# A nanobody at the helical face of an ANR family regulator

A tryptophan on one of the target's helices lay at the centre of this site, with the nanobody's CDR3 loop gathered around it. The target was an ANR family transcriptional regulator. All structures and binding changes described here were computed, and none was checked by experiment.

Target sequence: MKLPFKTNSELAAKEERKKNYQSAYVLWKKASKLTGKEINKHWCISRAEWCQKMHQEEVKLKTRKIYVPH

Starting nanobody: EVQLLESGGGEVQPGGSLRLSCAASGFTVSDRAMSWYRQAPGKQREWVSTILASGSTSYAESVKGRFTISRDNAKNTLYLQMSSLRAEDTAVYYCAATKDSPGSPYPSYYWGQGTLVTVKP

In silico complex, binder last:
């Protein structure tokens, strides 16, 4: 039986490696709240922010590509 | 090779100020989450402050309003400006940077050697 923190951080890492950044962000934020160890908590927060940045860049790129001026 | 070299620690009276520096090599400070931690004798290492790659900052409640984390990208250096120092701030202060390990479920940090801050009457 895995601990809730470990389960969520491993899922977050897996989603991040797949480049599913929105899903990874949610899982990293959840994992950050499931640990009492500050080093684990702040690692998860740092990864969540990085995933959020990557998702925002992904959305920006897709918005640019969709725009077709006439 | 990644290295973090802390400096700026020393002895200071209560209410005093110090600025800690963490010179980085082997990576760009703005590309990573950078943090300060501290450890007083006989206690667990305690998180103090983080500056995220985006520039967003956060602080432990015990230092909020007294400490400011910042970075100078031209000098590739992380700073911690400490003001209104108290005896409780006495500790070895460590600089930390996340390793470039995307998708790791476990904390993976580079650490500096630490710099001692002593607040004495």
């Amino acid at each position: 039986m895995k601990l809730p923190f470990k389960t969520n951080s491993e899922l977050a890492a897996k989603e991040e490696r797949k480049k599913n950044y929105q899903s990874a962000y949610v899982l990293w934020k959840k994992a950050s709240k499931l640990t009492g160890k500050e080093i684990n908590k702040h690692w998860c927060i740092s990864r969540a922010e990085w995933c959020q940045k990557m998702h925002q860049e992904e959305v920006k790129l897709k918005t640019r590509k969709i725009y077709v001026p006439h | 090779e990644v290295q973090l070299l802390e400096s700026g620690g020393g002895e200071v009276q209560p209410g005093g100020s110090l600025r800690l520096s963490c010179a980085a090599s082997g990576f760009t400070v703005s590309d990573r989450a950078m943090s300060w931690y501290r450890q007083a004798p006989g206690k667990q290492r305690e998180w103090v402050s983080t500056i995220l790659a985006s520039g967003s900052t956060s602080y432990a409640e015990s230092v909020k309003g007294r400490f400011t984390i910042s970075r100078d990208n031209a000098k590739n250096t992380l700073y911690l400006q400490m003001s209104s120092l108290r005896a409780e701030d006495t500790a070895v202060y460590y600089c930390a940077a996340t390793k470039d390990s995307p998708g790791s479920p476990y904390p993976s940090y580079y650490w500096g050697q630490g710099t001692l801050v002593t607040v004495k009457p």

Residues are numbered sequentially along each chain, not by an antibody scheme. The tryptophan was target W43, and binder T98, P107 and Y109 rested against it. Each mutant was made from the best design so far, called the working design.

## CDR3 around target W43 and A13

Introduced into the starting binder, Y106W/S108R/Y109G was a large setback for predicted binding. Binder Y106 had hydrogen-bonded to target E10, and Y109 had covered target I39 and W43, whereas S108 only grazed W43. The mutant could not be placed reliably, so its new contacts were unknown.

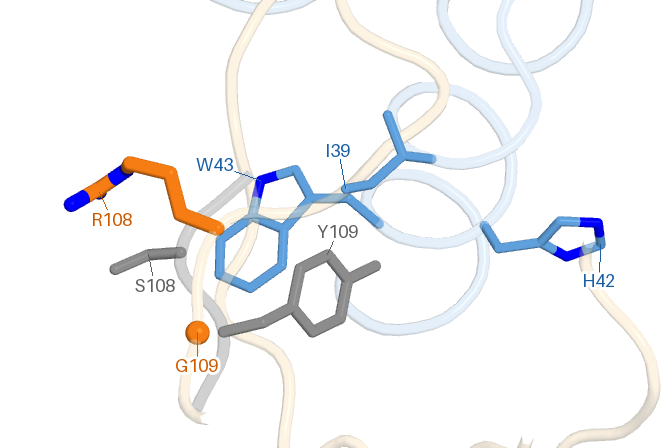
Y109G and S108R, laid onto the earlier pose near target I39, H42 and W43, with old side chains gray, new ones orange and target residues blue. The close-ups each come from a single predicted structure, whose polar contacts are dashed; the text follows the consensus of the predictions, so the two can differ.

With G103M/S104N/P105L, predicted binding fell steeply. The original turn had made backbone hydrogen bonds with target E16, R17 and W43, and its proline lay against S9, E10 and A13. Larger side chains may not have fitted there, but no dependable model of the complex emerged to show this.

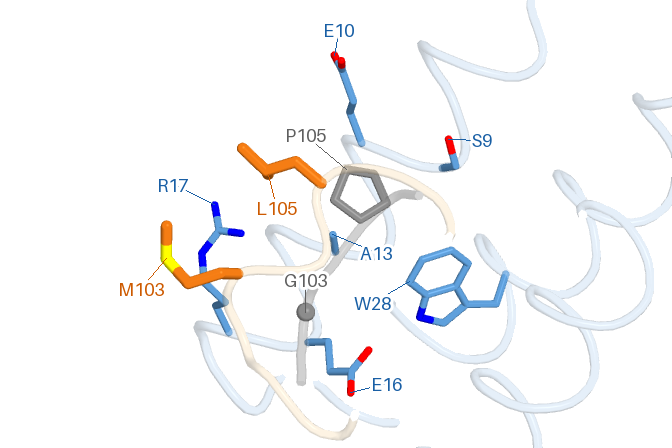
P105L and G103M beside target S9, E10, A13, E16 and R17.

After T98G/G103H/P107W, the binder was expected to hold the target far more loosely. Two residues that touched target W43 had been replaced, along with the turn's glycine. Again the binding geometry was uncertain, and the starting sequence remained the working design.

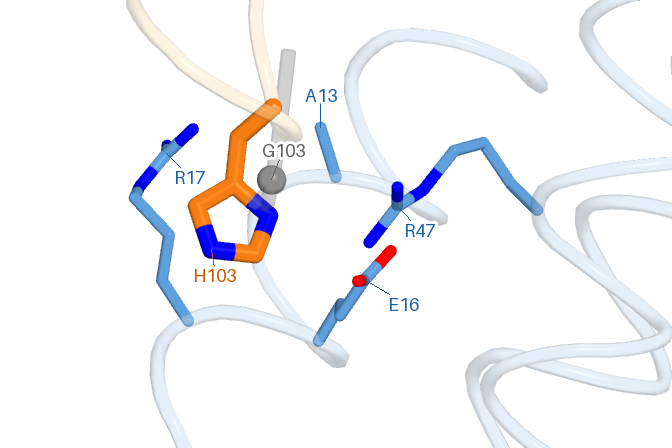
G103H among target A13, E16, R17 and R47.

Introduced alone, G103A improved predicted binding. Alanine kept the backbone hydrogen bond to target R17 and exchanged the one to E16 for packing against A13 and E16, suggesting room for a methyl group. Elsewhere, binder D100 gained a salt bridge to target R47, while binder W47 and Y109 lost hydrogen bonds. The mutation was carried forward.

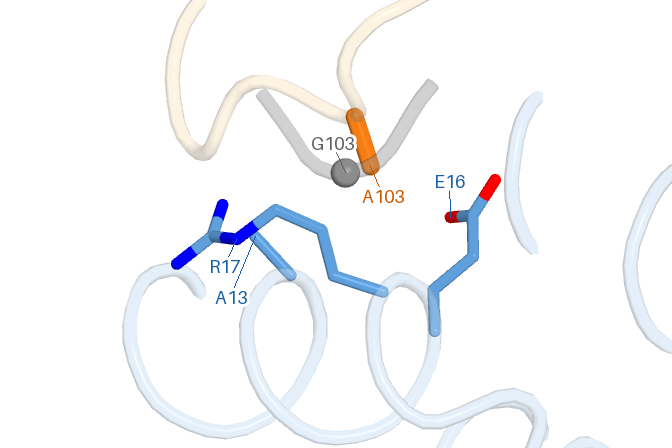
G103A beside target A13, E16 and R17.

With Y109I, computed binding dropped sharply. Tyrosine had spanned target I39 and W43, but isoleucine reached only I39, and the salt bridge to target R47 also disappeared. Hydrophobicity alone seemed insufficient where an aromatic ring had met the tryptophan.

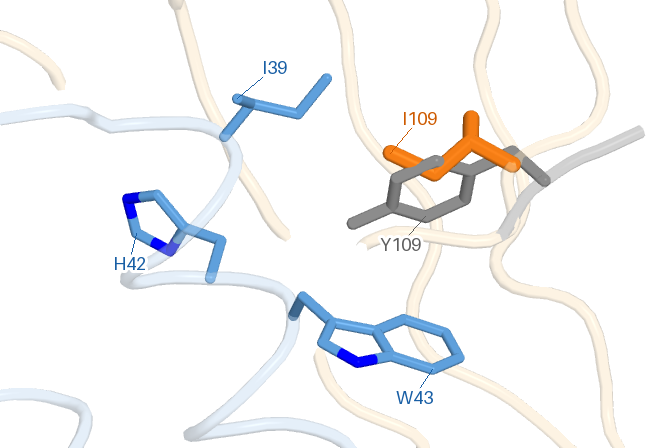
Y109I near target I39, H42 and W43.

## The helix from target W43 to K53

After T98I/D100L, the binder was predicted to grip more tightly than the working design. Binder I98 touched target S46 as well as W43. L100 gave up the salt bridge to target R47 but kept the backbone hydrogen bond and settled against W50. Covering nonpolar surface probably outweighed the lost charge pair, although neither mutation was tested alone. Both were kept.

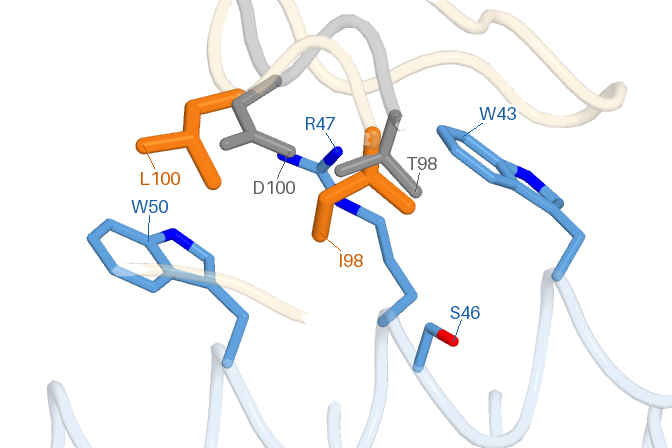
D100L and T98I along target W43, S46, R47 and W50.

Introduced next, I98L/L100P was a setback for modelled binding. Binder L98 left target W43 for R47 and W50, while proline made backbone hydrogen bonds but no longer packed against W50. Binder A103 also lost its contacts, suggesting that the disturbance spread along the loop.

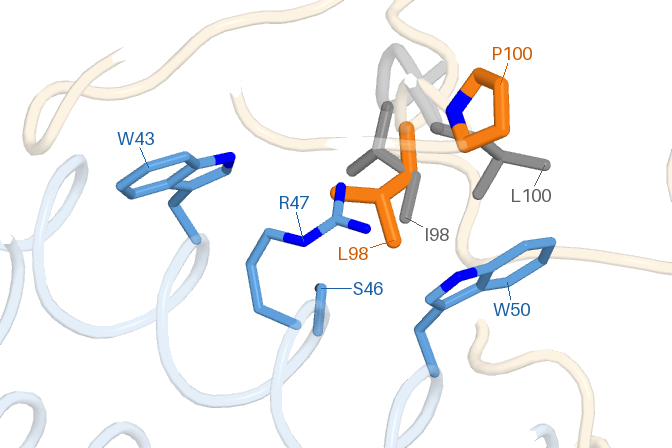
I98L and L100P along target W43, S46, R47 and W50.

With I98V/Y106W/Y109F, predicted binding went down. The shorter valine retained target W43 but lost S46, and binder W106 lacked the tyrosine's hydrogen bond to target E10. F109 preserved the packing against target I39 and W43. The cost could not be assigned to one mutation.

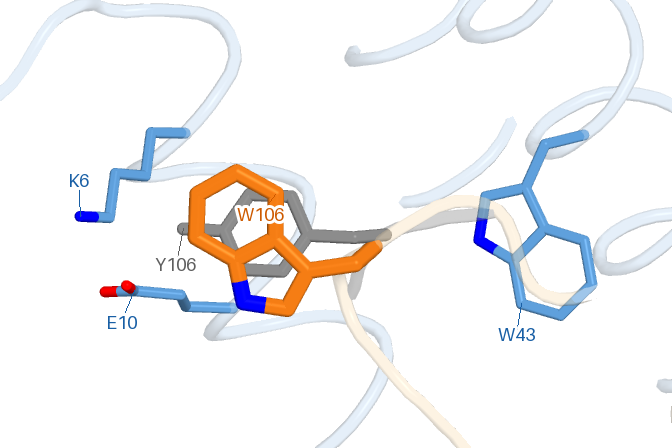
Y106W near target K6, E10 and W43.

After I98Y/P105I, the modelled hold was looser than the working design's. Binder Y98 added contact with target H42, but I105 lost the proline's packing against target A13 and its backbone hydrogen bond to S9. Proline may have been shaping the turn, or tyrosine may have been too bulky.

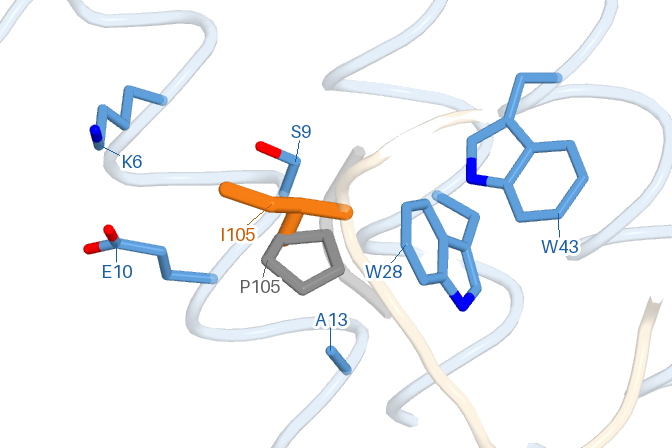
P105I among target K6, S9, E10, A13, W28 and W43.

Introduced by itself, Y109F was neutral for predicted binding and was not adopted. Phenylalanine covered target I39 and W43 just as tyrosine had. Set beside the isoleucine result, this implied that the ring mattered and the hydroxyl was dispensable.

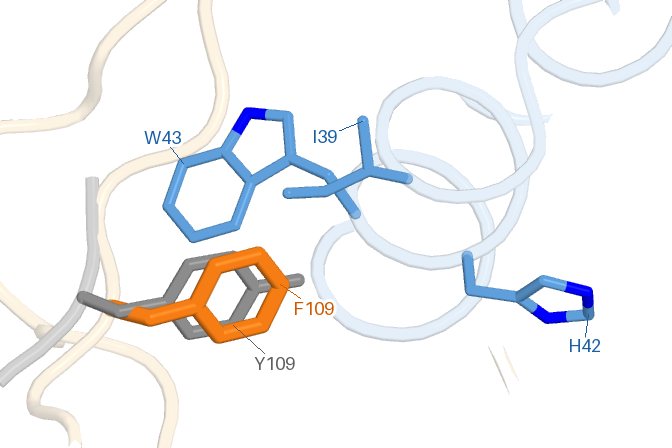
Y109F near target I39, H42 and W43.

With D31E/L100I/S101R, computed binding went up. In CDR1, where D31 had only brushed the target, E31 made a backbone hydrogen bond to target K53, and neighbouring binder R32 came against W50. I100 kept the leucine's contacts with target R47 and W50, while R101, like the serine, scarcely reached R47. Closer engagement of CDR1 may explain the gain, despite some lost packing at binder I98 and P107. All three mutations entered the working design.

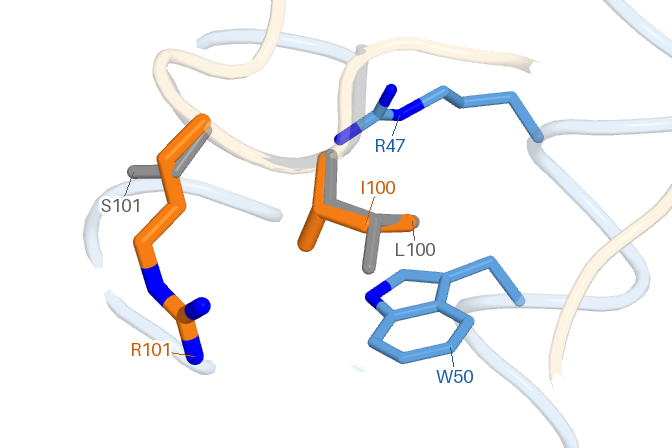
L100I and S101R beside target R47 and W50.

After I98N/I100N, the binder was predicted to hold on more loosely. The asparagines still touched target W43 and W50 and added hydrogen bonds to S46 and R47, but binder R32 and A33 lost their packing. Amides pay to shed water, and the new bonds perhaps did not repay that cost.

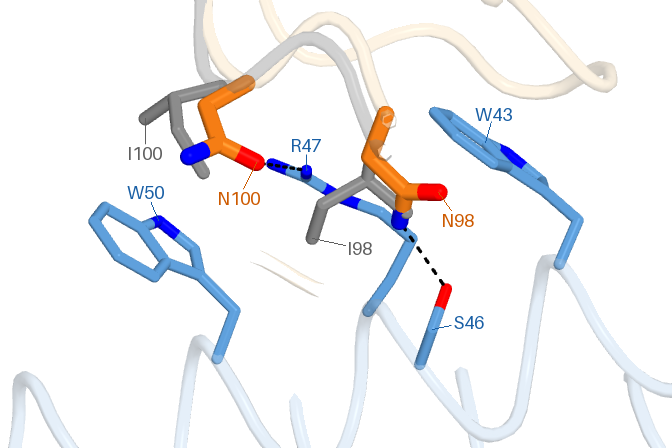
I100N and I98N along target W43, S46, R47 and W50.

Introduced together, L52T/I100E/A103D caused a large predicted setback. Binder T52 lost the leucine's contact with target I45, and nearby backbone hydrogen bonds to E49 disappeared. E100 still lay against target W50, but D103 made no stable contact. A carboxylate was plausibly unwelcome so near target E16, though the other mutations may have contributed.

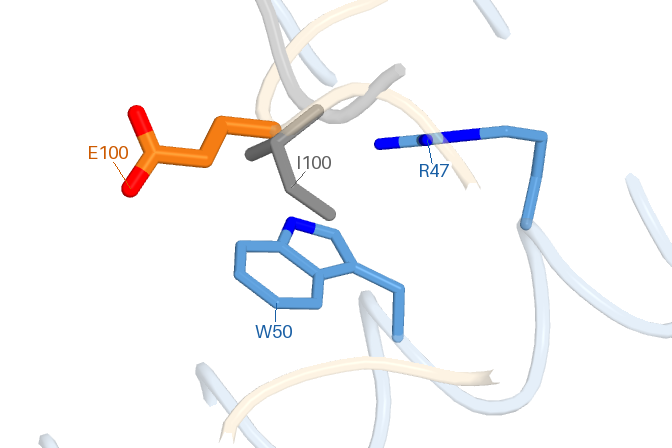
I100E beside target R47 and W50.

## The flanks of the site, at target K6, E16 and H42

With Y106F, predicted binding stayed put. Either ring touched target K6, and the backbone hydrogen bond to W43 persisted. In this working design the tyrosine no longer bonded to target E10, so its hydroxyl apparently had little to offer.

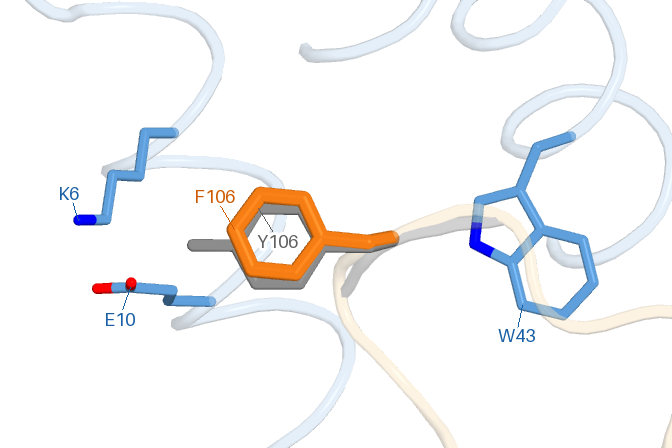
Y106F near target K6, E10 and W43.

After Y106V, the binder was expected to hold about as tightly as the working design. Valine lost the contact with target K6 but preserved the backbone bond to W43, suggesting that this position worked mainly through its main chain. Tyrosine was retained.

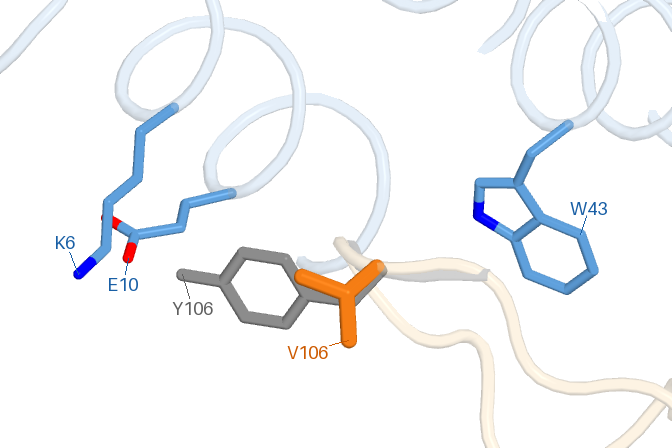
Y106V near target K6, E10 and W43.

Introduced as a set, E31D/I100D/A103G restored three starting residues and set predicted binding far back. Neither aspartate made a lasting contact, forfeiting links to target K53, R47 and W50. Glycine made backbone bonds to target E16 and R17 but lacked alanine's packing. The loss agreed with the earlier gains involving these positions.

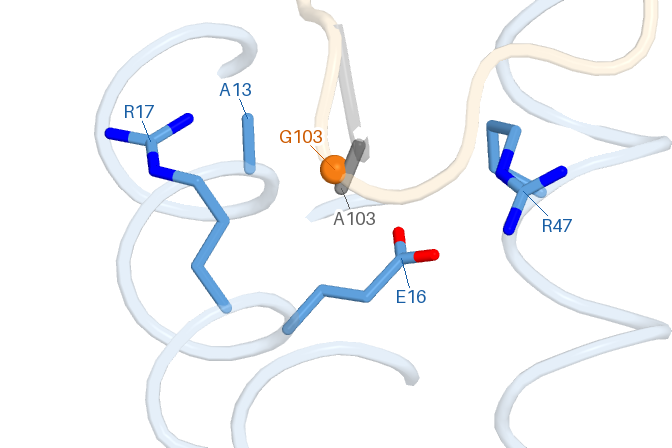
A103G among target A13, E16, R17 and R47.

With S58Y/Y109F, modelled binding declined. Binder Y58 lay against target H42 and I45, where serine had hardly made contact, and F109 touched I39 in addition to W43. Binder R32, however, left target W50. Since Y109F had been neutral in an earlier background, S58Y was the likelier cause, though the contacts did not clearly explain why.

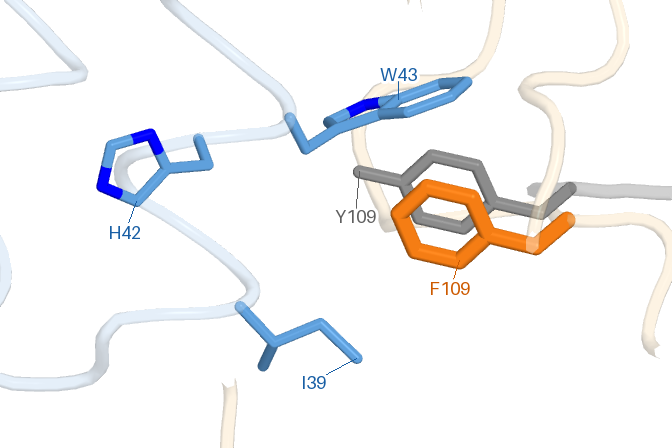
Y109F beside target I39, H42 and W43.

## The assembled interface

The best design carried D31E/T98I/D100I/S101R/G103A. It was predicted to bind far better than the starting nanobody, and its interface was modelled with confidence.

Final nanobody: EVQLLESGGGEVQPGGSLRLSCAASGFTVSERAMSWYRQAPGKQREWVSTILASGSTSYAESVKGRFTISRDNAKNTLYLQMSSLRAEDTAVYYCAAIKIRPASPYPSYYWGQGTLVTVKP

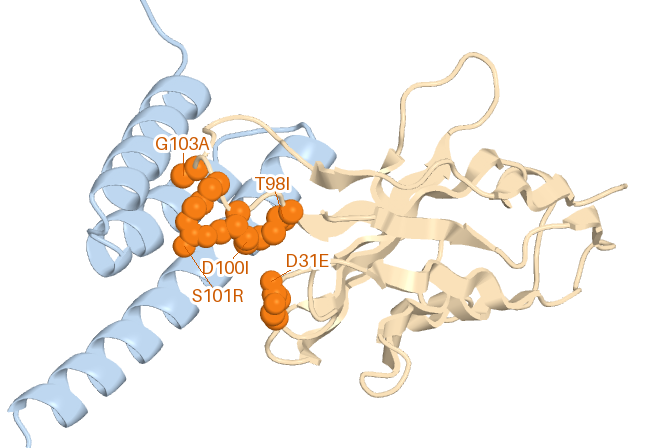
The whole final complex, with the target pale blue, the binder pale orange and side chains that differ from the start as orange spheres.

The predictions favored nonpolar cover for the target's two tryptophans. Against target W43, that meant an aromatic ring at binder position 109, either tyrosine or phenylalanine, and isoleucine at 98. Against target W50, it meant leucine or isoleucine at 100, supported by binder R32, with E31 at target K53. The preferences at 31, 98 and 100 rested on combined mutations and were less certain.

At target A13 and E16, the models favored a small alanine at binder 103, in a turn that retained P105. Position 106 tolerated phenylalanine or valine with its backbone hydrogen bond intact, while binder residues 52 to 54 held target I45 and E49. The predictions argued against removing the ring at 109 and, in combination with other changes, against bulky or acidic residues at 103 and polar replacements at 98 and 100. Extra hydrogen bonds or contacts did not by themselves bring tighter predicted binding.